# Fitting a minibinder to a polyketide cyclase surface

How does a small protein cover exposed hydrophobic side chains while satisfying the polar groups among them? This site poses that problem with a leucine-rich helix, dotted with threonine and glutamine, beside aromatic and charged residues. The target is a Boseongicola protein of the polyketide cyclase / dehydrase and lipid transport family, and the binder is a helical miniprotein of 92 residues.

Target sequence: MKLASQKIVEAPIADVYAAIMDFRSFEDMLAERGTRIERRGATQPPEPGAQWAASFKWHDRAYDVEAELVSVDPGCGYAIDSHGNGITCMAVVDLQEASVSETKLFISFEFGATTFASKLLLQTLRLTGHSLNRRLDQRVETFAAKLARRA

Starting binder: SDDQDRFIRLYRSFLIRLRRIKRNNGSLRAVRRAFRRFRRSIEDGDIPLDDEDVDDVLDAIKFALRAYGIRYDDFPDELEELRRLLRRLRRR

Folding the sequences together gives this model.
């Protein structure tokens, strides 16, 4: 199952890159929403091999997720590989300069399932009309708007 | 497994049918008919699932019903009949 979003952010690419690499702010946001999150062995800024362990509840089920920053393309983006409860996910963030003051932001999530329970869940999510991509679009819009105001 | 994959295909067909019923403002009777077709398809395929898989299937169905705005509390007999079928077909 693939989710993707793109948005023109009204900020220079260097500013957008600094924001997407601010993993501390993303960690804090998740914690505010009730996710227990722990970073392991990470440097600042994070390098490939940085890891997180996260625990949260969603639709009355507990999830335990392990995530790793598997690549960084300096100035351009990164990839995070994660797994938990039989779900796998590859998250990719990419930037492209549109002008001196505008950046095209690409975000994608590729979900897989390794267990019967997770296969059932992904089929259910595909078919029940949960608009996960619309939720992703909304979160990207909010992020872009906040970043444009700071610039 | 092949058995889990065969089950997932039948499960998908069941969800598509529920979605159609919801889109057409269908009755409780239409939902019961969808459950009956699903049970028949599982039985005809003779698809064994492990005990852990049975509970996962029932949980997934409850989640799907809730997401379609269908109260699973309206279908206690259908859920119990399905549970009994899946336990009867399960691996030893």
């Amino acid at each position: 199952m693939k989710l993707a979003s793109q948005k023109i952010v009204e900020a220079p690419i260097a500013d957008v890159y600094a924001a997407i690499m601010d993993f501390r702010s993303f960690e804090d946001m998740l914690a505010e929403r009730g996710t227990r999150i722990e970073r392991r062995g990470a440097t600042q800024p994070p390098e490939p091999g940085a890891q997180w362990a996260a625990s949260f509840k969603w639709h009355d089920r507990a999830y335990d997720v392990e995530a790793e920053l598997v690549s960084v393309d300096p100035g351009c983006g990164y990839a995070i590989d994660s797994h938990g409860n039989g779900i796998t996910c590859m998250a990719v963030v990419d930037l492209q300069e549109a002008s001196v003051s505008e950046t095209k932001l690409f975000i994608s999530f590729e979900f897989g399932a390794t267990t019967f329970a997770s296969k059932l869940l992904l089929q259910t999510l595909r078919l029940t009309g949960h608009s996960l991509n619309r939720r992703l679009d909304q979160r990207v819009e909010t992020f872009a708007a906040k970043l444009a105001r700071r610039a | 497994s092949d058995d889990q994959d065969r089950f997932i295909r039948l499960y998908r067909s069941f969800l598509i049918r529920l979605r159609r019923i919801k889109r057409n403002n269908g009755s409780l009777r239409a939902v019961r008919r969808a459950f009956r077709r699903f049970r028949r398809s599982i039985e005809d395929g003779d698809i064994p699932l492990d005990d852990e898989d049975v509970d996962d299937v029932l949980d997934a169905i409850k989640f799907a019903l809730r997401a379609y705005g269908i109260r699973y509390d309206d279908f206690p007999d259908e859920l119990e009949e399905l549970r009994r079928l899946l336990r009867r077909l399960r691996r030893r």

All structures and binding effects here are computed estimates that experiments would have to confirm. Each design changes the binder and is compared with the template, the best design so far.

## 1. What does R12H/R19Q/F63A do?

It ranks far worse, and the starting binder remains the template. There, Arg12 in helix 1 hydrogen-bonds to target Gln123, Arg19 grazes target Leu127, and Phe63 in helix 3 rests against target His59, Thr124 and Leu125. The variant cannot be placed reliably, so losing the ring is only one plausible cause.

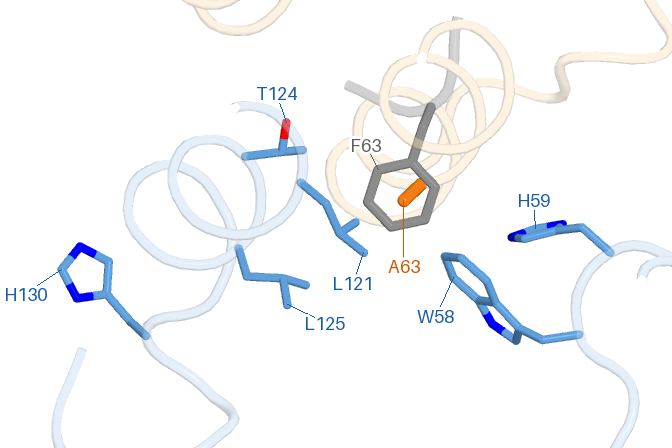
F63A near target His59, Thr124 and Leu125, with the old side chain gray, the new one orange and target residues blue. Throughout, dashed lines are the polar contacts of just the one model drawn; the description keeps to bonds found in a majority of the models.

## 2. How does F7A/Y11N fare?

The predicted effect is positive, and this becomes the template. In helix 1, Ala7 still touches target Phe116. Asn11 keeps the contact with target Leu120 and hydrogen-bonds to target Gln123 instead of Thr124. The binder shifts, suggesting that smaller side chains let the helix settle differently, though neither change is tested alone.

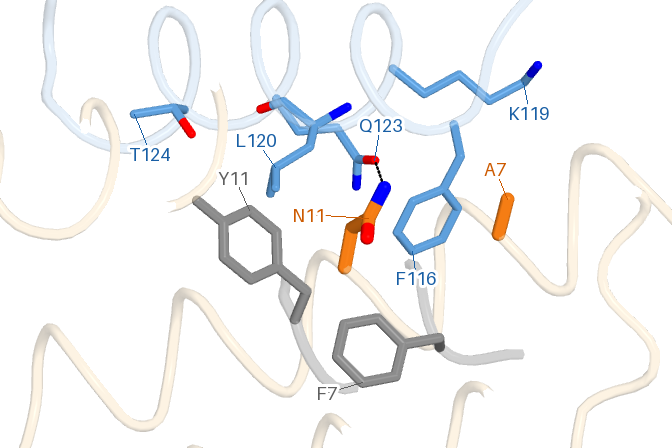
F7A/Y11N beside target Phe116, Leu120, Gln123 and Thr124.

## 3. What follows from L15A/R20D/P48K?

The design ranks about the same, so the template stays. Binder Leu15 lies against target Leu120, Gln123 and Leu127, whereas Ala15 hardly reaches the surface. Binder positions 20 and 48 make no lasting contact before or after. A shift brings binder Ile8 onto target Phe116 and Leu120, which may compensate.

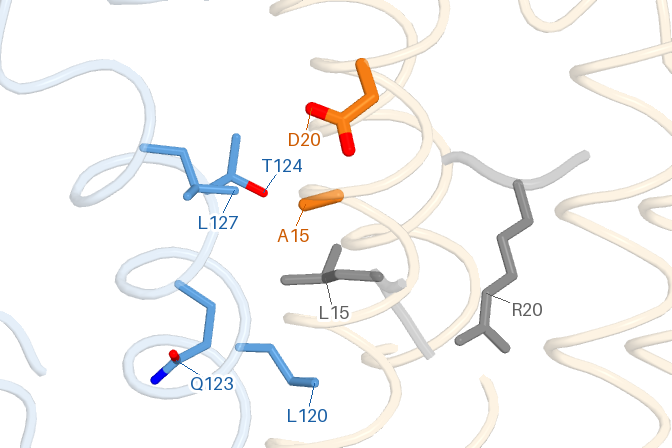
L15A/R20D with target Leu120, Gln123 and Leu127.

## 4. Where does A7P/F63L rank?

It ranks worse and is dropped. Binder Phe63 spans target His59, Leu121, Thr124 and Leu125, while leucine meets only target Trp58. Binder Pro7 loses the contact with target Phe116 and may distort helix 1. Either change could be responsible.

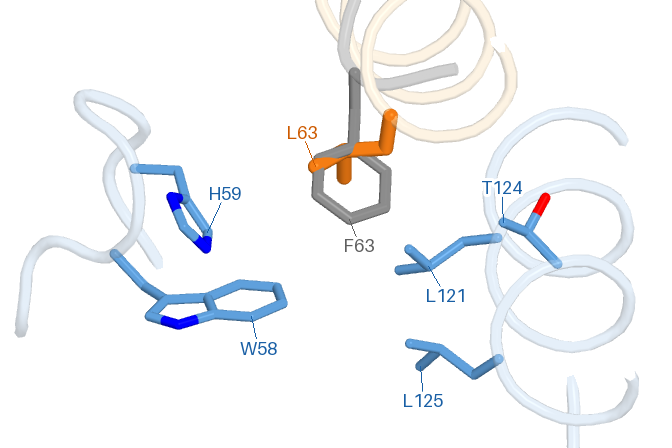
F63L among target Trp58, His59, Leu121, Thr124 and Leu125.

## 5. What is the effect of R12S/A60L?

The predicted effect is negative, and the template stands. Binder Ala60 sits against target Ala117 and Leu120, and leucine also reaches target Arg61 and Leu121. Binder Ser12 gains a hydrogen bond to target Gln123, but binder Ile8 loses its backbone bond to that residue. The added bulk may disturb a close fit.

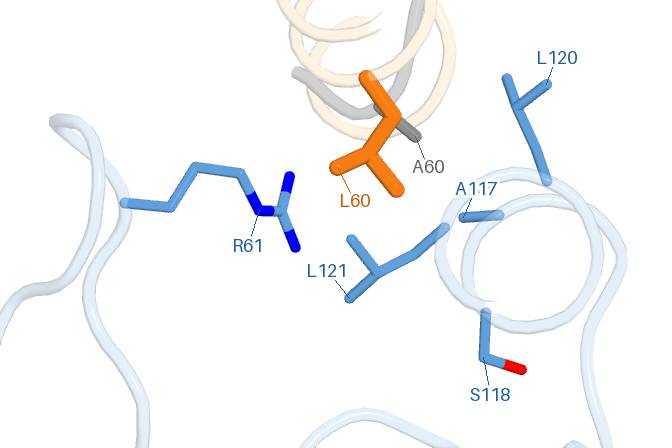
A60L facing target Arg61, Ala117, Leu120 and Leu121.

## 6. How does D53M/A67Y/Y72E compare?

This design ranks better, and all three changes carry forward. In helix 3, Ala67 touches only target Thr128. Tyrosine hydrogen-bonds to that residue and also covers target Trp58, His59, Thr124 and Leu125. Binder Met53 reaches target Phe116 as the pose shifts, while loop position 72 makes no steady contact. Burying more hydrophobic surface probably helps.

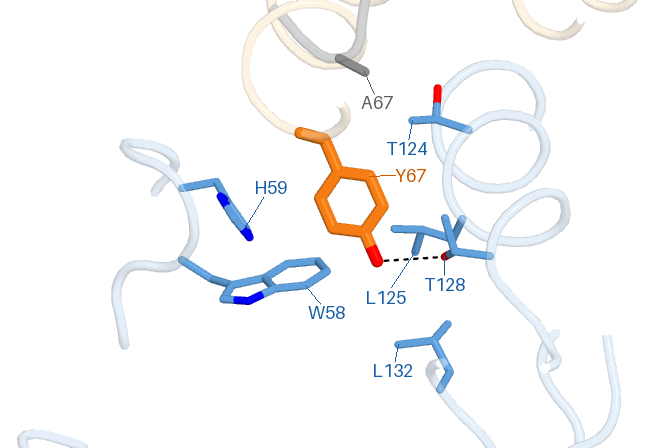
A67Y among target Trp58, His59, Leu125 and Thr128.

## 7. What happens with D59N/R66K/Y68P?

The predicted effect is strongly negative, so none is kept. Binder Tyr68 lies against target Thr124 and Thr128 and hydrogen-bonds to the Thr124 backbone. Proline loses all of this and, lacking an amide hydrogen, may disrupt helix 3. Binder Asn59 gives up a backbone hydrogen bond to target Arg61, and binder Lys66 finds no steady partner.

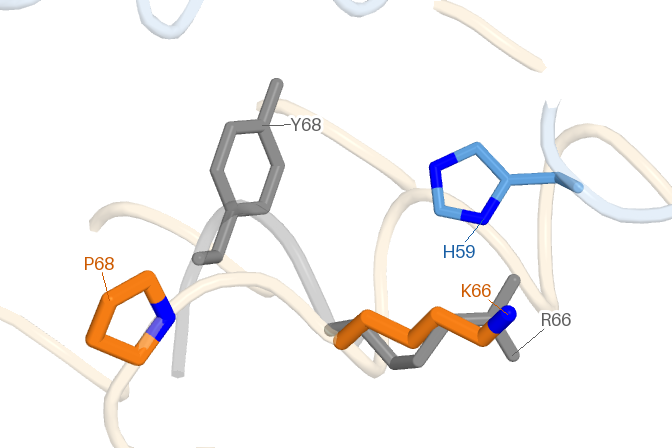
R66K/Y68P with target His59, the old binder laid onto the new pose.

## 8. Where does R19Y/D56A/R66S land?

It ranks better and becomes the template. Binder Ser66 hydrogen-bonds to target His59, replacing an arginine whose positive charge sits close to target Arg61. Binder Ala56 keeps its contacts with target Phe116 and Ala117 without holding a carboxylate against them. Binder Tyr19 still covers target Leu127 and Thr128 but loses a hydrogen bond. Removing poorly placed charges may explain the joint gain.

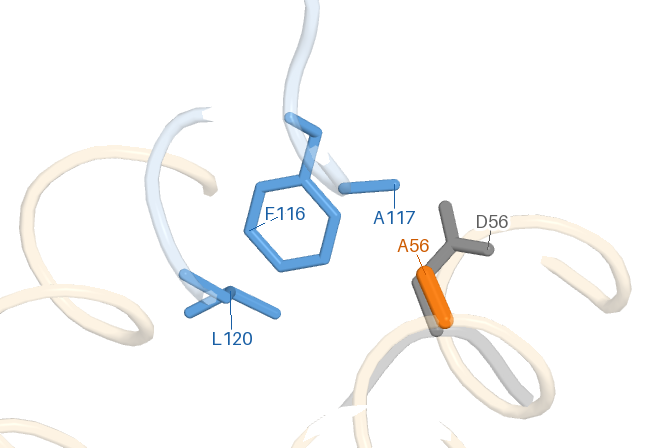
D56A beside target Phe116, Ala117 and Leu120.

## 9. What does I8T/Y67F do?

The design ranks worse and is set aside. Binder Phe67 covers the same residues as tyrosine but cannot hydrogen-bond to target Thr128. In helix 1, Thr8 trades the isoleucine's contacts with target Phe116 and Lys119 for Leu120. The missing tyrosine hydroxyl, the reduced hydrophobic packing or both could matter.

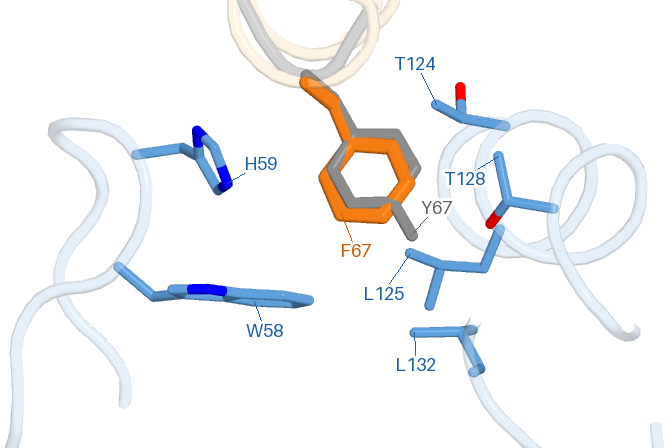
Y67F near target Trp58, His59 and Thr128.

## 10. How does N11M/M53N/F63L fare?

Its predicted effect is negative, leaving the template in place. Binder Met11 cannot keep the asparagine's hydrogen bond to target Gln123, and binder Leu63 loses the ring's contacts with target Arg61 and Leu121. Binder Asn53 still touches target Phe116, so the other changes seem likelier causes.

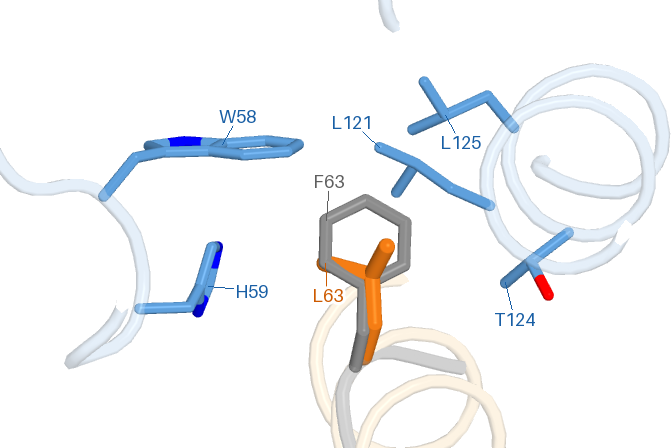
F63L with target Trp58, His59 and Leu121, the old binder laid onto the new pose.

## 11. What comes of L15A/M53D?

The ranking is essentially unchanged, and the template is retained. Binder Ala15 gives up packing against target Gln123 and Thr124, while binder Asp53 touches target Phe116 as methionine does. Neither large side chain appears essential, which suggests that Met53 contributes little to the gain in design 6.

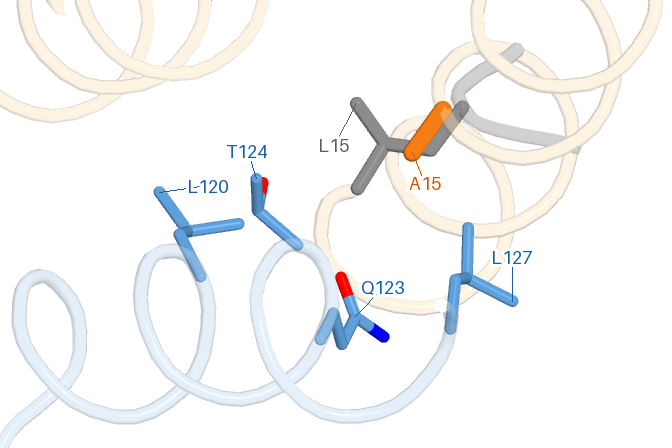
L15A opposite target Gln123, Thr124 and Leu127.

## 12. How does F63L/A64P compare?

It ranks far worse and is discarded. Binder Leu63 loses touch with target Arg61, Leu121 and Leu125. Binder Pro64 meets target Thr124 as alanine does, but probably strains helix 3. Helix 1 is affected too, as Ile16 and Tyr19 come away from target Leu127.

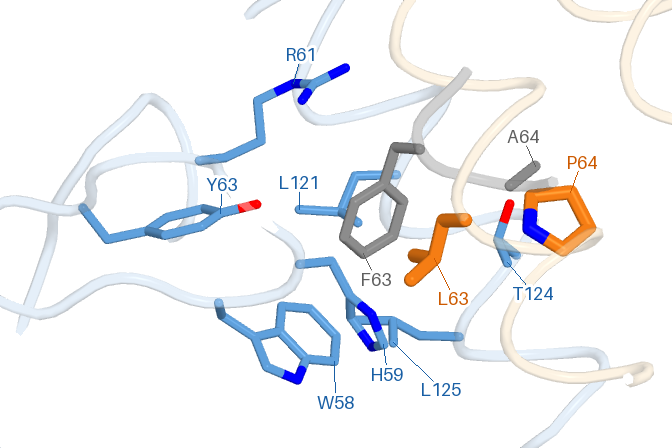
F63L/A64P near target Trp58, Arg61, Leu121 and Thr124.

## 13. What is the effect of I16P/F63V/A64E?

The predicted effect is strongly negative, and the template stays. Its Ile16 touches target Leu127, its Ala64 touches target Thr124, and its Phe63 bridges the target's helix and neighboring strands. No dependable pose emerges for the variant. A helical proline, a lost ring and a charge in a tight space are all possible causes.

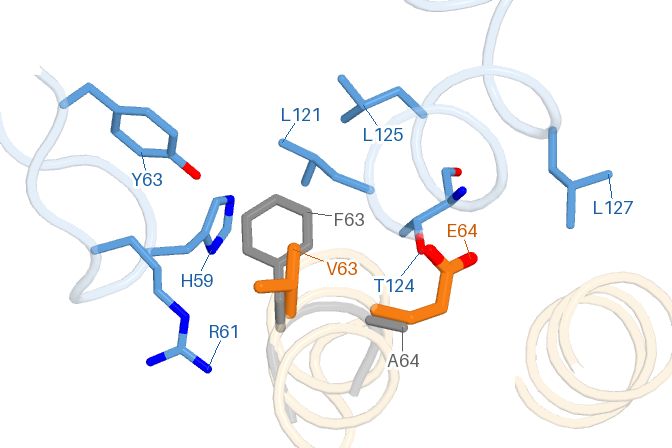
F63V/A64E with target His59, Leu121 and Thr124, the variant laid onto the template's pose.

## 14. Where does L15A/D59E/Y68F rank?

It ranks about level with the template and is not adopted. Binder Glu59 adds a salt bridge to target Arg61. Binder Phe68 stays against target Thr124 but loses the hydrogen bond to its backbone and the contact with target Thr128. Binder Ala15 again only brushes the surface. Gains and losses may cancel, or each may be small.

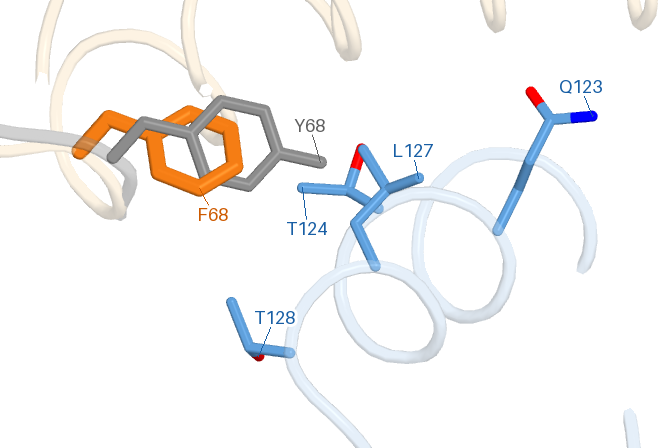
Y68F beside target Thr124, Leu127 and Thr128.

## 15. What happens with N11Q/F63M/Y67I?

This design ranks worse, so the template holds. Binder Met63 and Ile67 still reach target Trp58 and His59, but both lose target Thr124 and Leu125. The hydrogen bonds from binder position 67 to target Thr128 and from position 11 to target Gln123 also disappear. Aromatic rings seem better shaped to span this patch, although Gln11 may share the cost.

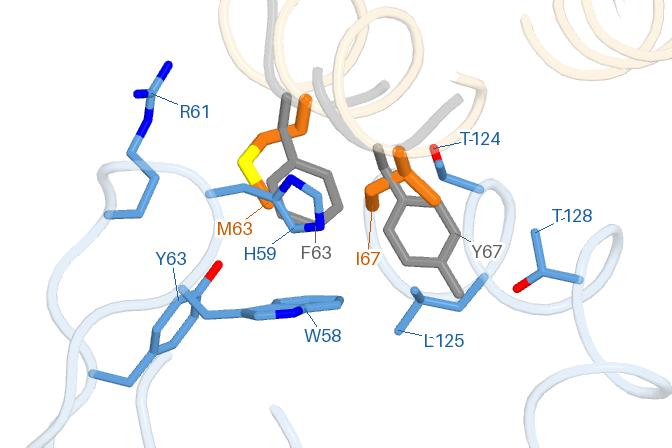
F63M/Y67I among target Trp58, His59, Thr124, Leu125 and Thr128.

## What this target wants from a binder

Design 8 is the best overall. It carries F7A/Y11N/R19Y/D53M/D56A/R66S/A67Y/Y72E, ranks far better than the starting binder and has a confidently predicted interface.

Final binder: SDDQDRAIRLNRSFLIRLYRIKRNNGSLRAVRRAFRRFRRSIEDGDIPLDDEMVDAVLDAIKFALSYYGIREDDFPDELEELRRLLRRLRRR

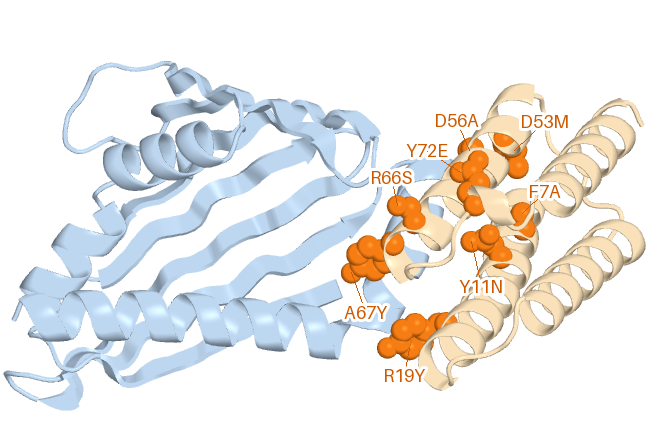
The final complex, with the target pale blue, the binder pale orange and side chains that differ from the start as orange spheres.

The predictions favor aromatic rings on binder helix 3. Phe63 and Tyr67 bridge from target Trp58 and His59 to Thr124 and Leu125, and the tyrosine also hydrogen-bonds to target Thr128. Every design replacing either ranks worse, though always with other changes present. At binder position 68, tyrosine or phenylalanine appears acceptable.

Around target Phe116 and Leu120, the favored binder has small side chains at positions 7, 56 and 60, a hydrophobic Ile8, and Asn11 to pair with target Gln123. Binder Ile16 and Tyr19 cover target Leu127, while positions 15 and 53 tolerate substitution. Near target His59 and Arg61, the predictions favor a small polar residue such as binder Ser66 over a positive charge. They weigh against bulk at binder position 60 and against proline in either contacting helix.